A lysine projects from a β-strand of the target, a bacterial resolvase domain, placing a positive charge beside a helix face rich in alanine and isoleucine. This strand and helix form the site for a 121-residue nanobody.

Target sequence: MARIGYARVSSVGQSLGTQIAKLAACDKIYQETQSGTTAKRPQLAACLEYLREGDTLVVTRLDRLARSTYHLCQIAAELTRKQVDLHVLDQQINTHDATGRLVFHMLGAIAQFETELRAERQMDGIRLGSRLWET

Starting nanobody: QVQLVESGGGLVQAGGSLRLSCAASGFTFSTAYFHWYRQAPGKEREWVAAIDPSGGTTHYADSVKGRFTISRDNAKNTVYLQMNSLKPEDTAVYYCNVAALRDDGTYDIYWGQGTQVTVSA

All structures and outcomes here are computed by a structure prediction model rather than measured, so real binding may differ. Residues are numbered sequentially along each chain, not by an antibody scheme.

In the starting model, the binder's CDR3 loop runs alongside the target strand. Binder Y107 and I109 form backbone hydrogen bonds with target I29 and D27, respectively, while binder T106 and D108 engage the lysine, K28. Binder Y33, H35, Y37 and N97 meet the target helix between G17 and A24. Each step makes one or more swaps in the incumbent, the best design so far.

## Step 1: Position 107

Y107→F, in CDR3, is predicted to bind better. The tyrosine lies against target I20 and Q31. Phenylalanine keeps those contacts and the backbone bond to target I29, and now also nestles against that isoleucine. Removing the hydroxyl probably lets the ring settle more closely into a largely nonpolar patch. This design becomes the incumbent.

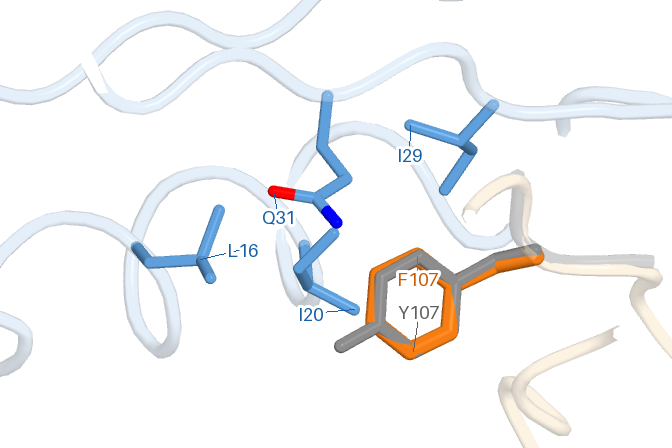
Y107→F with target L16, I20, I29 and Q31, showing the old side chain in gray, the new one in orange and target residues in blue. Here and below, any dashes link polar atoms that lie close in one sampled model; only those that persist from model to model count as bonds in the text.

## Step 2: Position 99

With A99→V, also in CDR3, the nanobody is expected to be a far weaker binder. Alanine only grazes target I20, and with valine the model finds no reliable placement for the nanobody. A light contact need not mean spare room: the added methyl groups may crowd the helix or the binder's own loop. A99 stays.

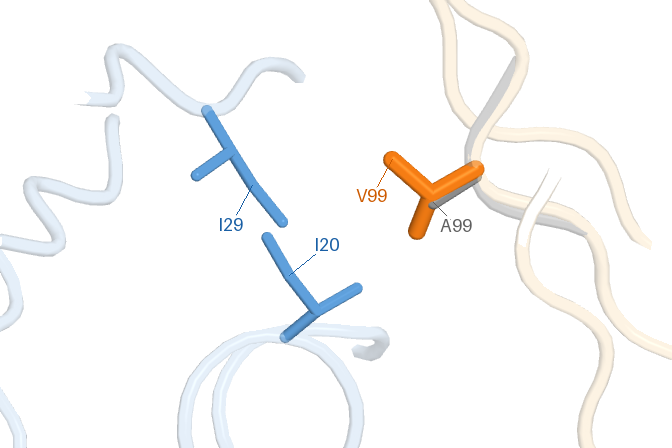
A99→V, laid onto the incumbent's pose, with target I20 and I29.

## Step 3: Positions 99 and 107

A99→V + F107→Y is computed to be strongly unfavorable. In the incumbent, both positions border target I20, whereas the variant has no dependable binding geometry. Valine alone already causes a large loss, so it is the likely main cause, and restoring the tyrosine does not rescue it. Neither swap is kept.

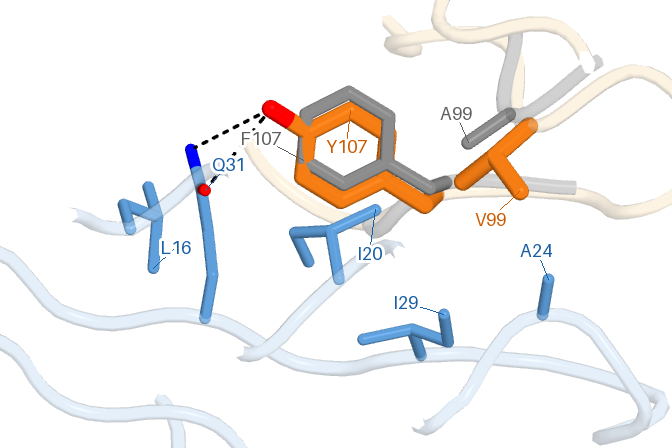
A99→V + F107→Y with target L16, I20, A24, I29 and Q31.

## Step 4: Position 104

D104→N leaves predicted binding about the same. This CDR3 aspartate merely brushes target Q43, and its neutral counterpart makes no lasting contact. A close approach between the positive charges of binder R102 and target K28 also disappears, without net benefit. The charge at 104 seems to matter little, and the incumbent is retained.

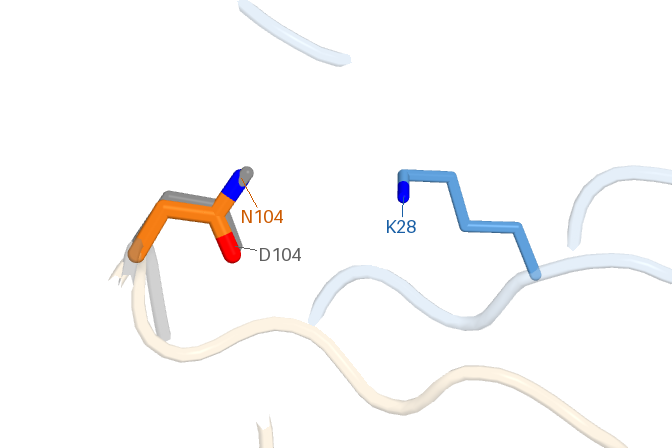
D104→N with target K28.

## Step 5: Position 99

The A99→I variant is predicted to bind far worse. Alanine's glancing contact with target I20 gives way to a complex that the model cannot settle. Like valine, isoleucine branches close to the backbone, and the extra nonpolar surface apparently cannot make up for the space it needs. The alanine remains.

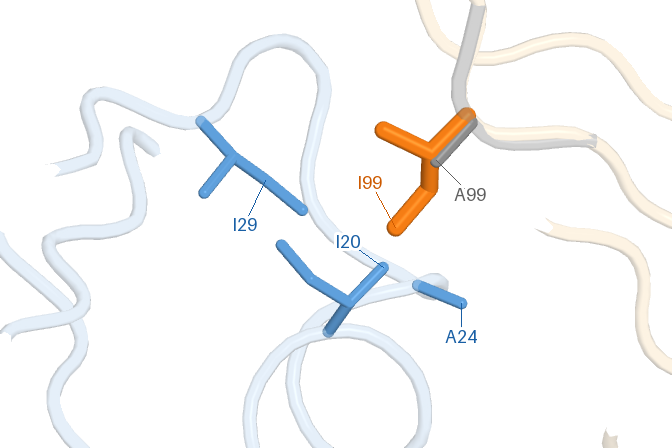
A99→I, superimposed on the incumbent's pose, with target I20, A24 and I29.

## Step 6: Position 109

I109→S, late in CDR3, is expected to give a much weaker binder. Isoleucine rests against target A24, C26, D27 and I29, spanning the turn from helix to strand. With serine, no trustworthy arrangement emerges. A short polar side chain presumably leaves this junction unfilled, so I109 is kept.

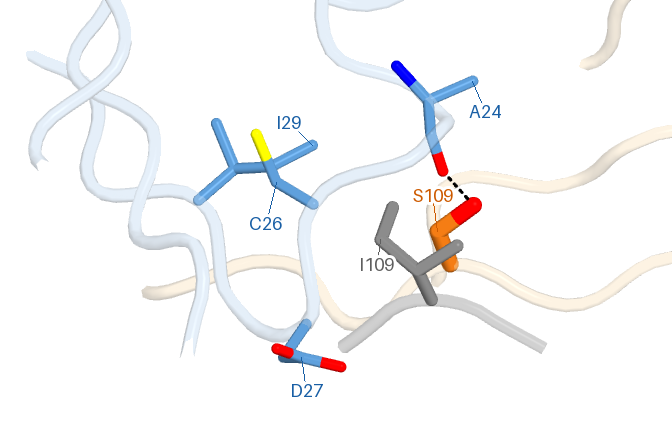
I109→S with target A24, C26, D27 and I29.

## Step 7: Position 35

H35→L, in CDR1, is computed to be highly unfavorable. Histidine covers target A21 and A24, whose small side chains let a ring approach the helix closely. The leucine variant cannot be placed with confidence. Although more hydrophobic, its branched side chain may fit this surface less well than a flat ring. The incumbent stands.

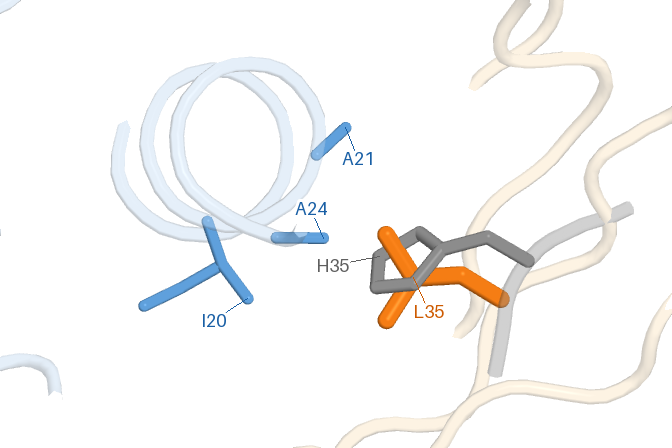
H35→L with target I20, A21 and A24.

## Step 8: Position 34

F34→M, in CDR1, is expected to make a stronger binder. Neither residue is in sustained contact with the target, so the contacts do not explain the gain. This position usually points into the nanobody core, where a flexible methionine might adjust how its neighbors Y33 and H35 are presented. M34 joins F107 in the incumbent.

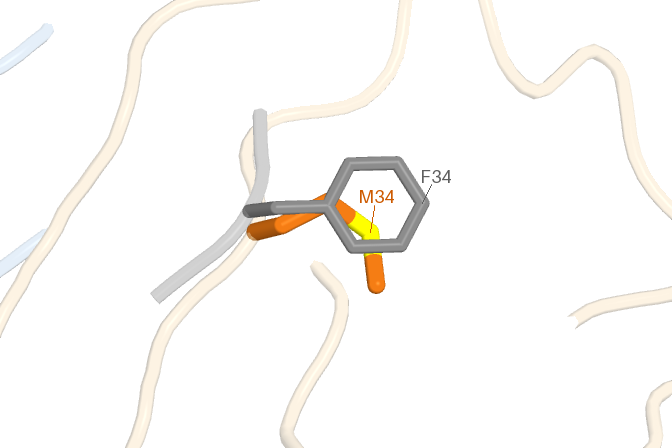
F34→M, with no target residue near enough to be drawn.

## Step 9: Position 35

With H35→Y, the design is predicted to bind much worse. Histidine's fit over target A21 and A24 is replaced by an uncertain docking. Tyrosine is flat but longer, so a ring alone is not enough. Together with the leucine result, this suggests a need for histidine's particular size or polarity, and H35 is retained.

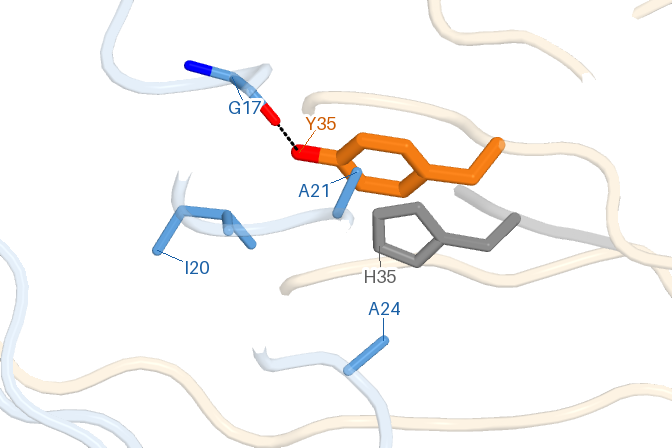
H35→Y with target G17, I20, A21 and A24.

## Step 10: Positions 32 and 102

A32→G + R102→Q, in CDR1 and CDR3 respectively, is computed to be favorable. Neither position holds a steady contact with the target before or after, leaving no direct explanation. Glycine could relax the CDR1 backbone, and glutamine could ease repulsion near target K28, but neither swap is tested alone and so neither can take the credit. Both pass into the new incumbent.

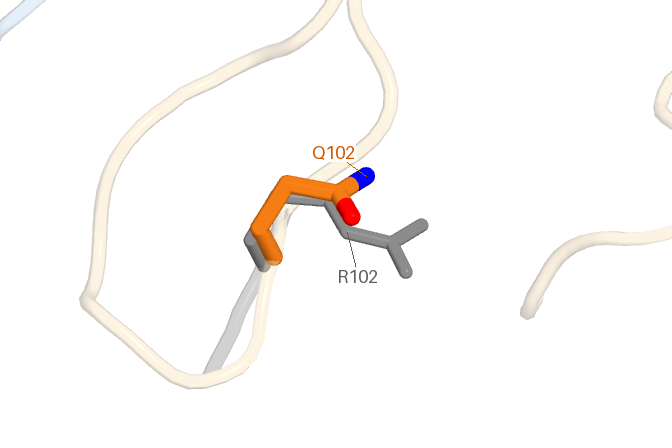
The R102→Q swap, with no target residue close enough to show.

## Step 11: Position 97

N97→Y, at the base of CDR3, is expected to yield a far weaker binder. Asparagine hydrogen bonds to the backbone of target A24, at the end of the helix, while the tyrosine variant has no well-defined position on the target. A bulky ring probably cannot reproduce the short reach of the amide. The swap is discarded.

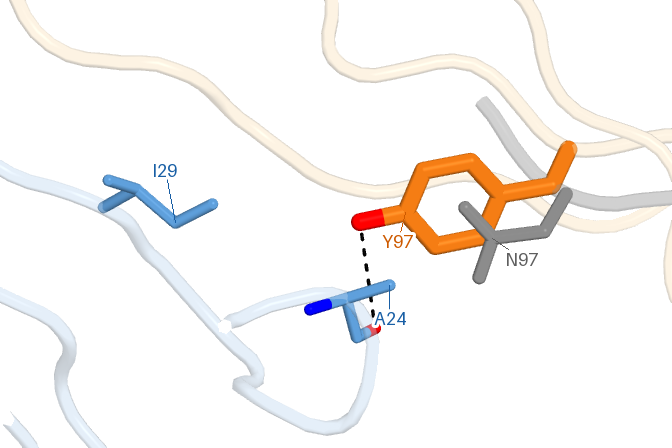
N97→Y with target A24 and I29.

## Step 12: Position 108

D108→E is computed to be roughly neutral. Either acid at this CDR3 position forms a salt bridge with target K28. The longer glutamate also leans against the lysine, but binder T106 loses its hydrogen bond to it. The gain and loss may cancel, and the incumbent keeps D108.

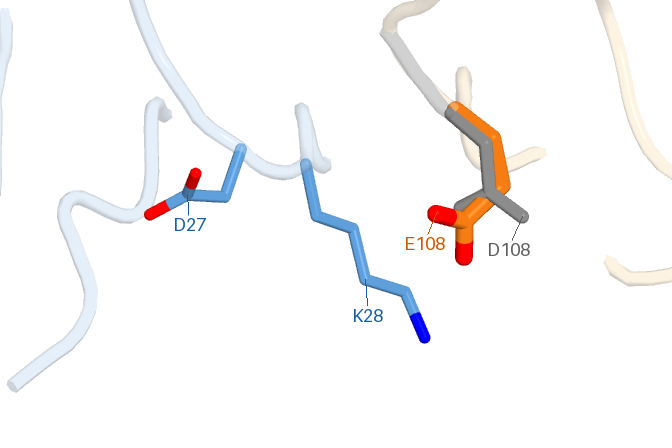
D108→E with target D27 and K28.

## Step 13: Position 107

F107→M is predicted to bind worse. In the current incumbent, phenylalanine touches target L16, I20, I29 and Q31. Methionine keeps I20, Q31 and the backbone bond to I29, but gives up the packing against L16 and I29. Binder I109 also loses its backbone bond to target D27. A slender, flexible chain seems to fill the patch and brace the loop less well than the ring, which stays.

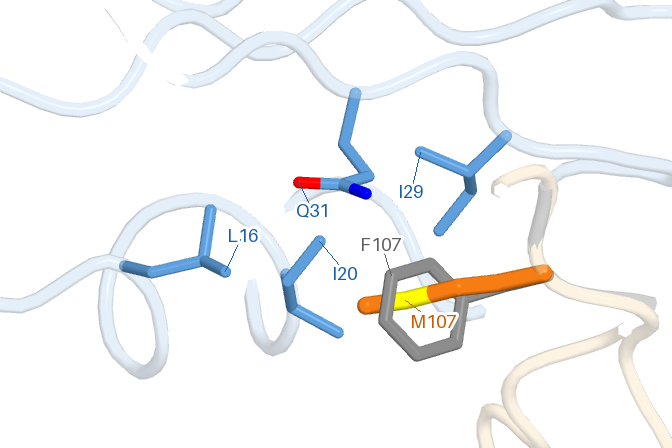
F107→M with target L16, I20, I29 and Q31.

## Step 14: Position 97

N97→L is computed to be very unfavorable. Leucine is close to asparagine in size and shape, but its side chain cannot hydrogen bond to the backbone of target A24, and the model reaches no convincing complex. Since tyrosine fares similarly, loss of a well-placed amide is a better common explanation than bulk alone. N97 remains.

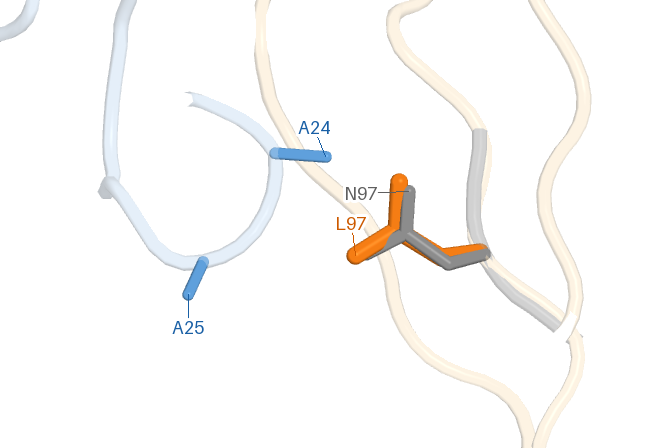
N97→L, overlaid on the incumbent's pose, with target A24 and A25.

## Step 15: Position 109

The I109→V variant is predicted to bind about as well as the incumbent. Valine no longer reaches target A24, but still sits against C26, D27 and I29 and preserves the backbone bond to D27. The contrast with serine suggests that a branched nonpolar side chain matters more than its exact length. With no clear gain, isoleucine is carried forward.

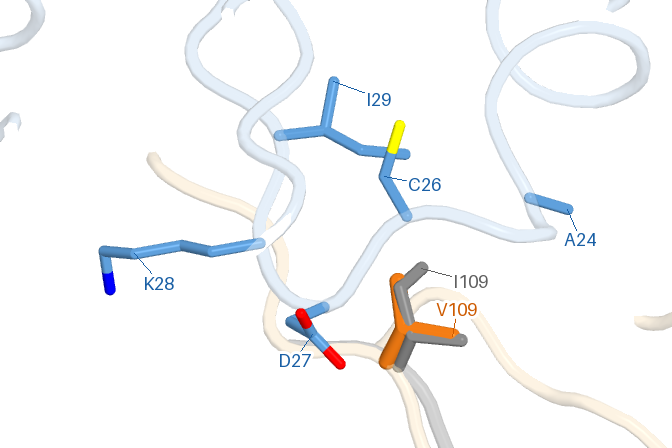
I109→V with target A24, C26, D27, K28 and I29.

## Step 16: Position 107

F107→W is expected to produce a weaker binder. Tryptophan retains contact with target I20 and I29, including the backbone bond, but no longer lies against L16 or Q31. It hydrogen bonds to target Q31 instead, while binder G105 loses its own bond to that residue and binder Y33 picks up target L16. The larger ring appears to rearrange its surroundings at a net cost, so F107 is kept.

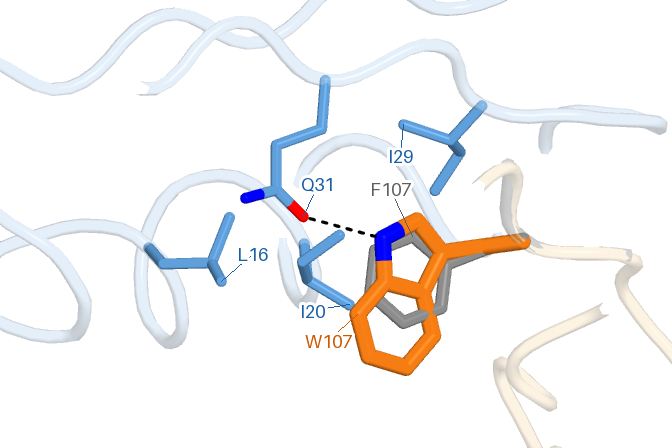
F107→W with target L16, I20, I29 and Q31.

## Step 17: Position 99

With A99→S, the nanobody is predicted to bind far worse. Where alanine skims target I20, serine also comes into faint contact with A24 and I29. Binder I109 meanwhile loses both its contact with target A24 and its backbone bond to D27. Even an added hydroxyl may be too much for this tight, nonpolar space, consistent with the valine and isoleucine results. The incumbent is unchanged.

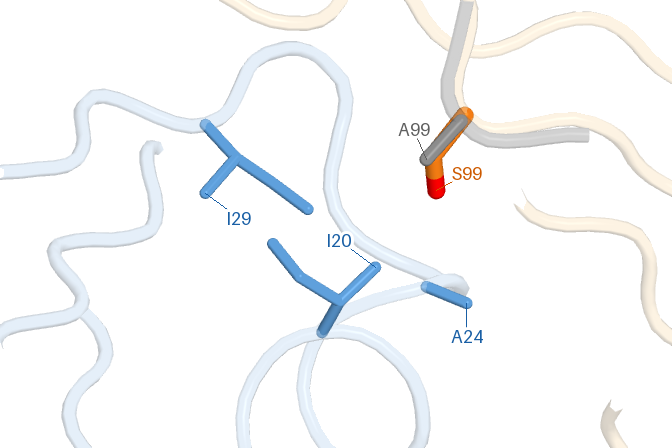
A99→S with target I20, A24 and I29.

## The resulting design

The best design carries A32→G + F34→M + R102→Q + Y107→F. It is predicted to bind far better than the starting nanobody, and its interface is modelled with confidence.

Final sequence: QVQLVESGGGLVQAGGSLRLSCAASGFTFSTGYMHWYRQAPGKEREWVAAIDPSGGTTHYADSVKGRFTISRDNAKNTVYLQMNSLKPEDTAVYYCNVAALQDDGTFDIYWGQGTQVTVSA

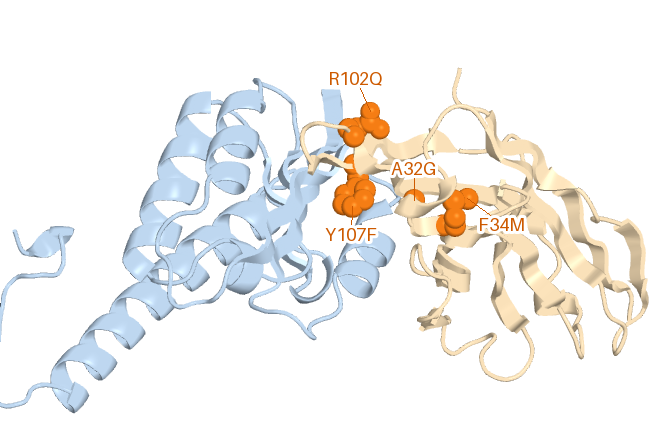
The whole final complex, with the target in pale blue, the binder in pale orange and side chains that differ from the start as orange spheres.

The predictions favor a binder whose CDR3 backbone pairs with target D27 and I29 while nonpolar side chains fill the space between strand and helix. At binder position 107, phenylalanine does better than tyrosine, methionine or tryptophan. Position 109 accepts isoleucine or valine, but not serine. Either acid serves at 108 opposite target K28, which binder T106 also engages in the final model.

Against the helix, the predictions favor histidine at binder position 35, the hydrogen-bonding asparagine at 97 and the small alanine at 99. Binder Y33, Y37, W47 and W111 add aromatic contacts, though they are never varied. Away from direct contact, methionine at 34 is preferred, as is the pair G32 and Q102. The swaps to avoid above all are those that enlarge position 99, replace H35 or N97, or take away the nonpolar bulk at 109.